Designing an antibody Fv against an Rrf2 family transcriptional regulator

Our target is an Rrf2 family transcriptional regulator from the FCB group: MHLSKYCDYALRSLMYLGARSGNITAADEIAKAFGVSTNHIVKSLQGLTKADHIQSISGRGGGYVFNRPPSSVRVGDVVKQLEPNLHMAECFSQEKNTCPLTPGCGLELALSHACQTFIDTLNQYTLEDLIASQTQKLLSLGEKP

Our starting Fv has a heavy chain (HC) and a light chain (LC), each numbered sequentially: VH: EVQLVESGGGLVQPGGSLRLSCAASGFTVSKRGMSWVRQAPGKGLEWVATIYSGSDSTYYLDSVKGRFTISRDSSKNTLYLQMNSLRAEDTAVYYCAPMGGKKNNYWGQGTLVTVSS VL: DIQMTQSPSSLSASVGDRVTITCKASQNVYRLLAWYQQKPGKAPKTLIYLASLLQTGVPSRFSGSGSGTDFTLTISSLQPEDFATYFCLQYYSYPLTFGQGTKVEIK

Structure prediction before any mutation:
């Protein structure tokens, strides 16, 4: 199991914005900090905005910023909202399911429980928790060695 | 145009229950963090509860935790506050609002809850 | 819990005056601070979010400044409709907490 780049960039962007302590931050600053394309970062930032985790500020000096307490942003919620394919088997997808035991398949039920446990485990962590463990490293990303 | 309309307030005895409603138009309550804020007569503002979009994560003022439940019905675009075990100190005007952030920081006009014997 | 202390509790001013209200947080709330205006018998109205950004439709005579623990709301030239009670709110940490309010009265 691994996260899509879309979700990975969203989580990294949230951590960077957290380290910026509520300052409005441009997408290209975030892209430079992580060495990724600005276009990919903008797509992830737009997803976070649509999910009500951040807000965009238009105009000169615009960018992105928090719009809620960092302790209210749970990691599993971000993953669940933004990850396009959080499926462990075809039977999770109604449109792709070829399993003859569905509905009520024991394997489907076990995998569904595991996926929910994965999200529940991630939801023990908030954006505030992630920032606290990485603040110094995040702040140094824009500095020369 | 954004409108928030609270209802469901009234007079109730201590230990009683009320359910407050906040009907929204001009935005979708299930896509925003929504809060209840109260104001006792002649007093300041006090945050009561918040529910967030997506996960329905909820947060409560300690003095109401276990007694109040914030919820929403996306099909009716309505926010609720179920208030149980009401006490005299819960007497206030109750407002709903999407707190924080640019735009959508509109408040309803409030609904009065009076808890007295 | 983060306590928000406003100063002054009340003030009297004349139309045209420059009015300054301060809000002090007991802990760092960064820029996650808002200002509200409330007239008697009315619902609050949002003036400022993120410490310094004007809400849509708010006159430019209102401004906010500060970060961390010390914040200021300024009305550059007080108008008759500005006589009200003003509240700050921190939204960095739960519980969300308001200042006790500052009543601005006509002199």
């Amino acid at each position: 199991m691994h996260l899509s780049k879309y979700c990975d960039y969203a989580l990294r962007s949230l951590m960077y914005l957290g380290a910026r302590s509520g300052n409005i931050t441009a997408a290209d600053e975030i892209a430079k900090a992580f060495g990724v394309s600005t276009n990919h970062i903008v797509k992830s930032l737009q997803g976070l905005t649509k999910a009500d985790h951040i807000q965009s500020i238009s105009g000169r000096g615009g960018g992105y910023v928090f719009n809620r307490p960092p302790s209210s942003v749970r990691v599993g919620d971000v993953v669940k909202q933004l990850e396009p394919n959080l499926h462990m088997a075809e039977c999770f997808s109604q449109e792709k399911n070829t399993c003859p035991l569905t509905p009520g398949c024991g394997l489907e039920l076990a995998l569904s429980h595991a996926c929910q446990t994965f999200i529940d485990t991630l939801n023990q962590y908030t954006l505030e928790d992630l920032i606290a463990s990485q603040t110094q490293k995040l702040l140094s990303l824009g500095e020369k060695p | 145009e954004v409108q928030l309309v609270e209802s469901g307030g009234g007079l109730v005895q201590p230990g009683g229950s009320l359910r407050l409603s906040c009907a929204a138009s001009g935005f979708t309550v299930s896509k925003r963090g929504m809060s209840w804020v109260r104001q006792a007569p002649g007093k300041g503002l006090e945050w009561v509860a918040t529910i967030y979009s997506g996960s329905d994560s909820t947060y409560y003022l300690d003095s109401v935790k276990g007694r109040f439940t914030i919820s929403r019905d996306s099909s009716k675009n309505t926010l609720y506050l179920q208030m149980n075990s009401l006490r005299a100190e819960d007497t206030a005007v109750y407002y709903c609002a999407p707190m924080g952030g640019k735009k959508n920081n509109y408040w309803g006009q409030g609904t009065l809850v009076t808890v007295s014997s | 819990d983060i306590q928000m202390t406003q100063s002054p509790s009340s003030l009297s001013a004349s139309v045209g005056d420059r009015v300054t209200i301060t809000c002090k947080a007991s802990q760092n709330v960064y820029r996650l601070l808002a200002w509200y205006q409330q007239k008697p018998g009315k619902a609050p109205k949002t003036l400022i979010y993120l410490a310094s950004l004007l809400q849509t439709g708010v006159p430019s005579r209102f401004s906010g400044s500060g970060s961390g623990t010390d914040f200021t709301l300024t009305i550059s030239s007080l108008q008759p409709e500005d006589f009200a009670t003003y509240f700050c709110l921190q939204y960095y940490s739960y519980p969300l907490t308001f200042g006790q309010g500052t009543k601005v009265e006509i002199k």

Every structure and binding outcome here comes from computation, and none has been measured.

1. We begin with HC S57->K in CDR-H2, where the serine only grazes target R74 and D77. As a variant of the starting design, our first running best, this mutant is predicted to be a far weaker binder. It has no reliable modelled pose, so we can only guess that a long, positive side chain sits badly beside target R74.

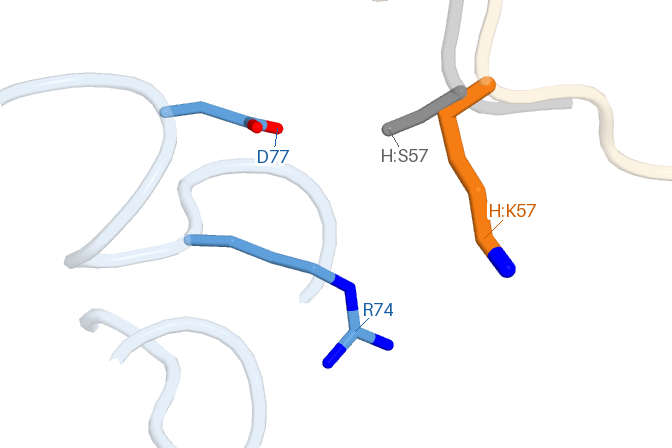
HC S57->K near target R74 and D77, with the old side chain in gray, the new one in orange and target residues in blue. In every panel, a dashed line is a polar contact in that particular model; the description keeps to bonds found in a majority of the models.

2. HC S53, in the same loop, lightly brushes target A51, D52 and Q81. With HC S53->V, the predicted association seems to deteriorate sharply. No trustworthy complex emerges to show why, though a branched, nonpolar group may be unwelcome at this largely polar spot. The serine stays.

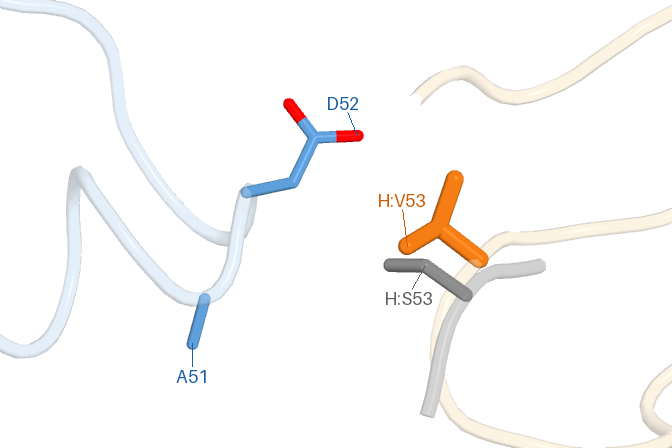
HC S53->V beside target A51 and D52.

3. Let's talk about LC Y91->K, in CDR-L3, where the tyrosine has only marginal contact with target R68 and P69. It is predicted to hurt binding badly. The mutant cannot be placed on the target with confidence; perhaps the ring supports the neighbouring loops, or the lysine is repelled by target R68. We keep the tyrosine.

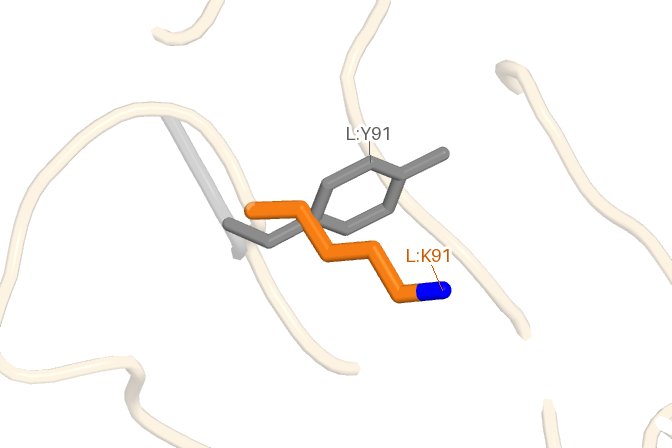
LC Y91->K, with no target residue near enough to be drawn.

4. Next comes HC G100->P + LC L32->Y. The glycine, in CDR-H3, just reaches target N67, and the leucine, in CDR-L1, skims target F66, R68 and P70. The computed verdict on binding: strongly favorable. HC P100 makes a backbone hydrogen bond to target N67, while LC Y32 lies against target S21, G22 and F66 and hydrogen bonds to the G22 backbone. Elsewhere, HC M99 settles on target P69, and target N67 gains packing from LC L50 and a hydrogen bond from LC Y91. Proline may stiffen its loop while tyrosine fills space that leucine leaves open, but we cannot divide the credit. Both replacements enter the running best.

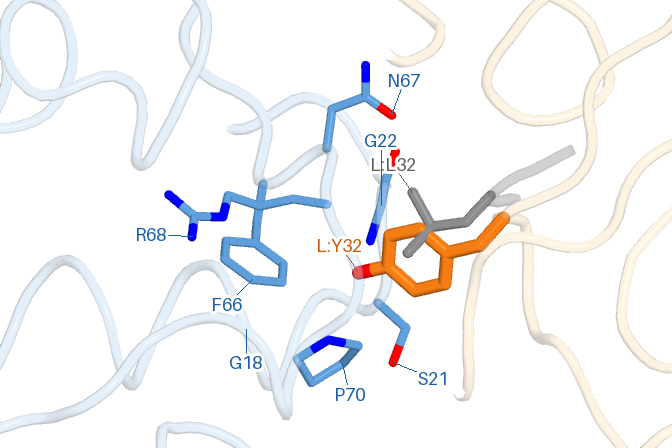
LC L32->Y among target residues including S21, G22, F66 and P70.

5. HC G101->K changes a CDR-H3 glycine that sits at the edge of contact with target Q55 and N67. As a variant of the running best, it is modelled as a much weaker binder. The lysine forms a salt bridge with target D52 and leans on Q55 and N67, and HC S53 gains a hydrogen bond to the backbone of target A51. However, LC Y91 lets go of target N67, and LC R31 leaves target N23. The long side chain probably disturbs more than it adds, and the glycine stays.

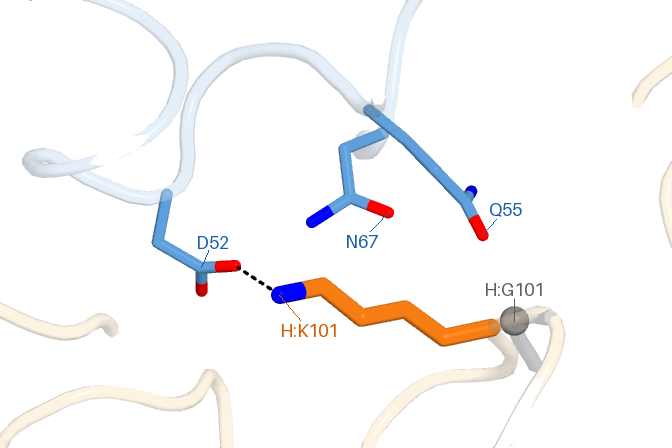
HC G101->K with target D52, Q55 and N67.

6. LC L50, in CDR-L2, rests against target G22, V65 and N67. With LC L50->G, the computed association seems to fall off steeply. There is no dependable pose to inspect, but glycine has no side chain, so the likely cost is the leucine's nonpolar packing. The running best is unchanged.

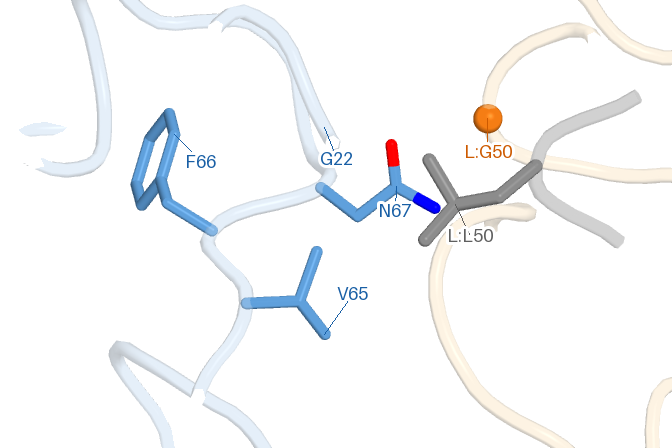
LC L50->G facing target G22, V65, F66 and N67.

7. Let's turn to LC Y30->L, in CDR-L1, where the ring lies on target S21. It is predicted to hurt binding. Leucine still touches S21; LC Y32 adds contacts with target F66 and P70, and LC Y92 hydrogen bonds to target E128, while LC R31 loses target N23. These mixed changes do not clearly explain the drop. We keep the tyrosine.

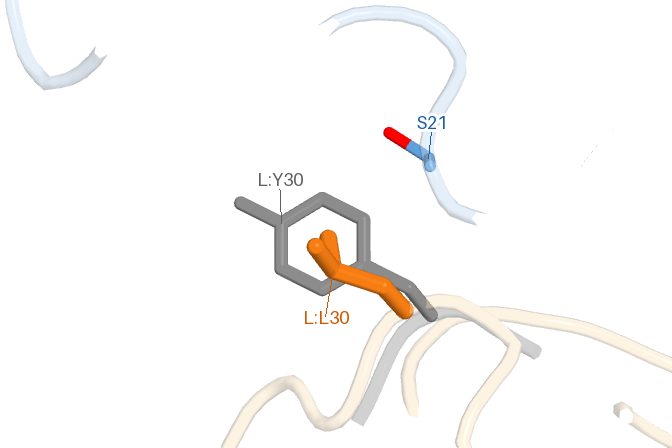
LC Y30->L next to target S21.

8. Now take HC S57->N, where the serine of the running best makes only glancing contact with target R74. The predicted effect on binding: favorable. Asparagine hydrogen bonds to the backbone of target S72 and packs against R74. Its neutral amide plausibly reaches a partner that serine cannot, without the length and charge of lysine. This mutant becomes the running best.

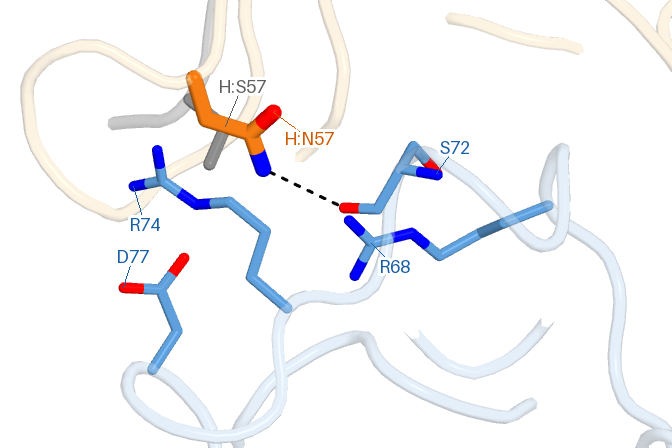
HC S57->N with target R68, S72, R74 and D77.

9. HC N57->F + LC Y94->D replaces that asparagine, with its contacts to target S72 and R74, and a CDR-L3 tyrosine that covers target P69 and S72. Set against the running best, the mutant is expected to be a far weaker binder. HC F57 touches target S72 and R74 but lacks the hydrogen bond, and LC D94 trades the ring's packing for a backbone hydrogen bond to target S71. HC Y59 comes away from target S71 and S72, and HC P100 loses its bond to target N67, although HC S53 and HC K102 gain contacts. Either replacement could be responsible, and neither is kept.

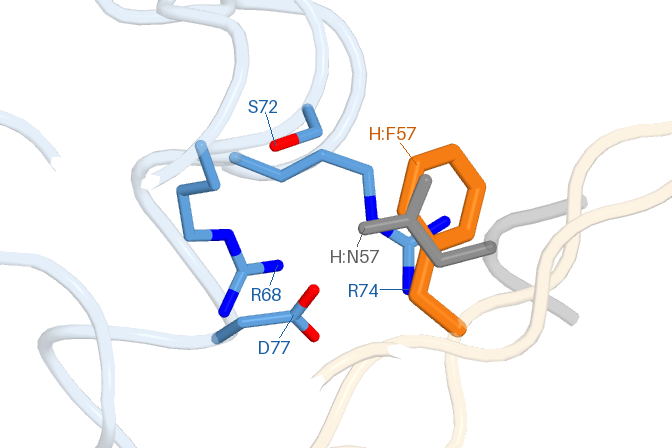
HC N57->F with target R68, S72, R74 and D77.

10. We return to HC G101->K, now with HC N57 in place and the glycine still grazing target Q55 and N67. With this replacement, the modelled association seems to deteriorate greatly. The salt bridge to target D52 forms again, and LC Y32 and LC Y92 gain contacts with target P70 and E128. But the hydrogen bonds from HC P100 to target N67 and from HC Y59 to target S71 disappear, as does the packing of LC Y32 on target G22. In both backgrounds the lysine costs a bond to target N67, which suggests that glycine lets this region seat properly. It stays.

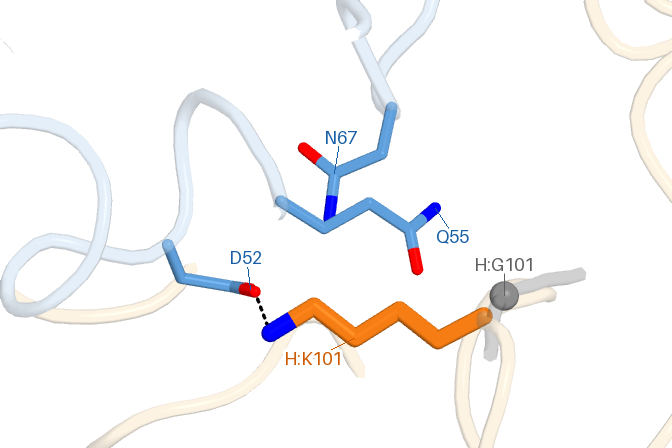
HC G101->K beside target D52, Q55 and N67.

11. Let's consider HC G33->F + LC Y94->S. The glycine, in CDR-H1, scarcely meets target D52, and the tyrosine sits on target P69 and S72. The pair is predicted to hurt binding severely. HC F33 presses on target R68 and S72, while LC S94 finds no lasting partner. HC K102 gains a hydrogen bond to the backbone of target S56, but HC Y52 loses target R68, and HC N57 and HC Y59 lose their bonds to the target backbone. The new ring may crowd CDR-H2 aside, the missing ring may leave a gap, or both. Neither replacement goes forward.

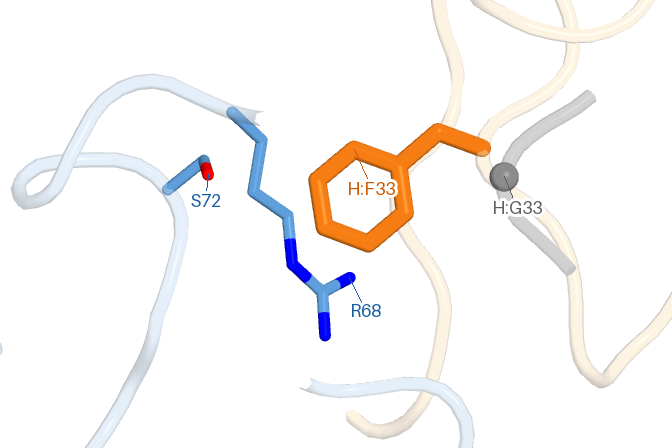
HC G33->F near target R68 and S72.

12. LC Y94->F removes only the hydroxyl from the ring lying over target P69 and S72. The computed effect on binding: favorable. Phenylalanine keeps both contacts, HC S55 gains a backbone hydrogen bond to target R74, and LC Y32 bonds to the backbone of target F66. The ring appears to be the useful part, and the hydroxyl may be costly to bury. That fits the aspartate and serine mutants too, although each carries a second replacement. LC F94 joins the running best.

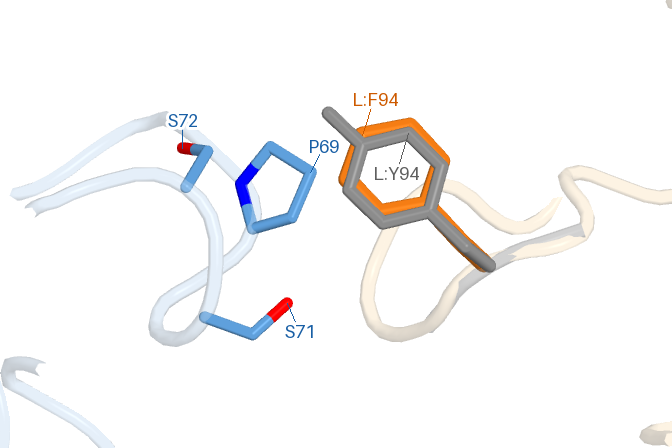
LC Y94->F with target P69, S71 and S72.

13. In LC Y49->P + LC L53->I, the framework tyrosine has faint contact with target Q55, I57 and N67, and the CDR-L2 leucine rests on target I24. As a variant of the running best, this is predicted to be about as effective a binder. Neither new residue holds a steady contact, while HC K102 picks up target I57. The lost contacts may be minor, or the new one may offset them. The running best stands.

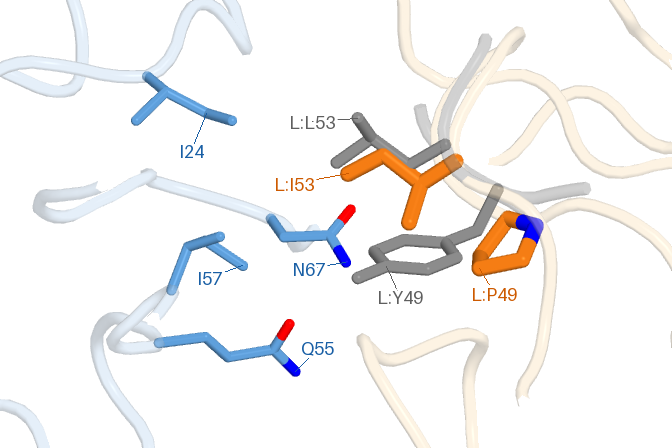
LC Y49->P + LC L53->I with target I24, Q55, I57 and N67.

14. Back in CDR-L1, LC Y30 still lies on target S21. With LC Y30->N, the predicted association seems to hold. Asparagine keeps the S21 contact, so a ring appears unnecessary. Tyrosine and asparagine both carry a polar group that leucine lacks, which may suit this spot, though the leucine result comes from an earlier background. With no gain, the tyrosine remains.

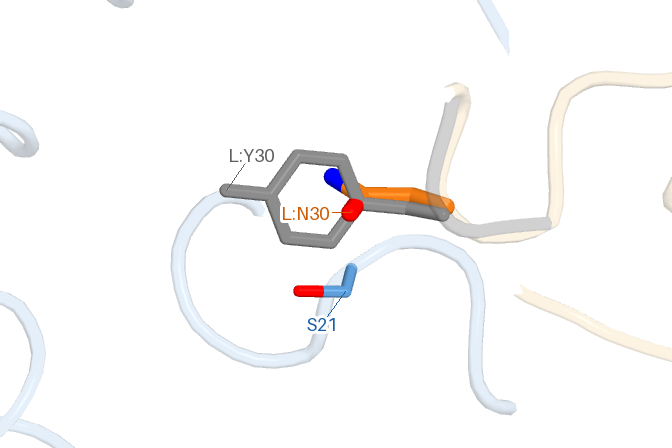
LC Y30->N next to target S21.

15. Let's look at HC S55->N + LC Y32->A. The CDR-H2 serine makes a backbone hydrogen bond to target R74; the tyrosine nestles against target S21, G22 and F66 and bonds to the backbones of the latter two. The pair is predicted to hurt binding. Neither new residue stays in touch with the target, and LC L50 loses target G22, although HC D56 forms a salt bridge with target R74. Losing the well-connected tyrosine is a plausible cause, but its effect is not isolated. Neither replacement is kept.

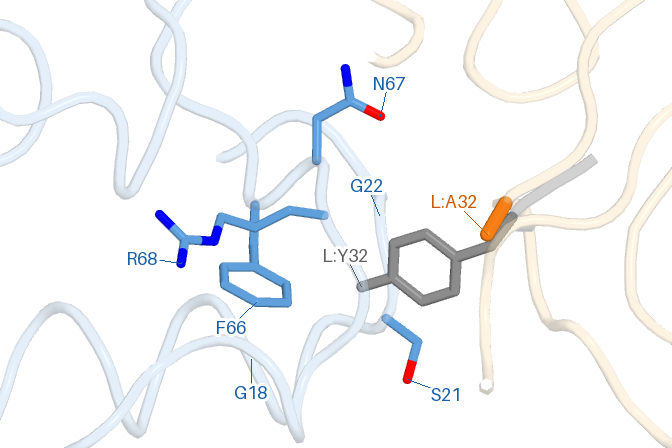
LC Y32->A among target residues including G18, S21, G22 and F66.

The best design overall is mutant 12, which carries HC S57->N + HC G100->P + LC L32->Y + LC Y94->F and is predicted to bind far better than the start, with a confidently modelled interface.

Its sequence is: VH: EVQLVESGGGLVQPGGSLRLSCAASGFTVSKRGMSWVRQAPGKGLEWVATIYSGSDNTYYLDSVKGRFTISRDSSKNTLYLQMNSLRAEDTAVYYCAPMPGKKNNYWGQGTLVTVSS VL: DIQMTQSPSSLSASVGDRVTITCKASQNVYRYLAWYQQKPGKAPKTLIYLASLLQTGVPSRFSGSGSGTDFTLTISSLQPEDFATYFCLQYYSFPLTFGQGTKVEIK

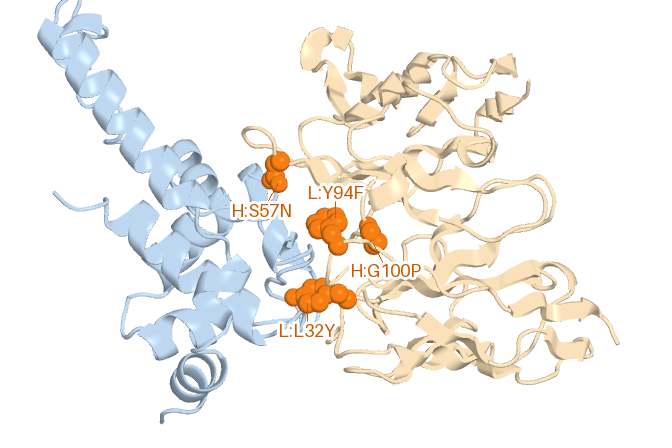
The whole final complex, with the target in pale blue, the binder in pale orange and the side chains that differ from the start as orange spheres.

So what does this target want? The predictions favor a binder that follows the target from V65 to R74, combining nonpolar packing with hydrogen bonds, many of them to the target backbone. Around target P69 and S72 they favor aromatic rings, supplied by HC Y52, HC Y59 and LC F94, with phenylalanine preferred over tyrosine at LC 94. At HC 57 they favor a neutral amide that reaches the backbone of target S72.

Around target G22, F66 and N67, the predictions favor proline at HC 100 together with tyrosine at LC 32, supported by leucine at LC 50, tyrosine at LC 91 and glycine at HC 101. There appears to be some freedom at LC 49 and LC 53, and LC 30 accepts asparagine.

They disfavor lysine at HC 57, HC 101 and LC 91, valine at HC 53, leucine at LC 30 and glycine at LC 50. Less certainly, because the evidence comes from paired replacements, they warn against bulky rings at HC 33 and HC 57 and against losing the rings at LC 32 and LC 94. Even a new salt bridge is predicted to be a poor trade when existing hydrogen bonds are lost with it.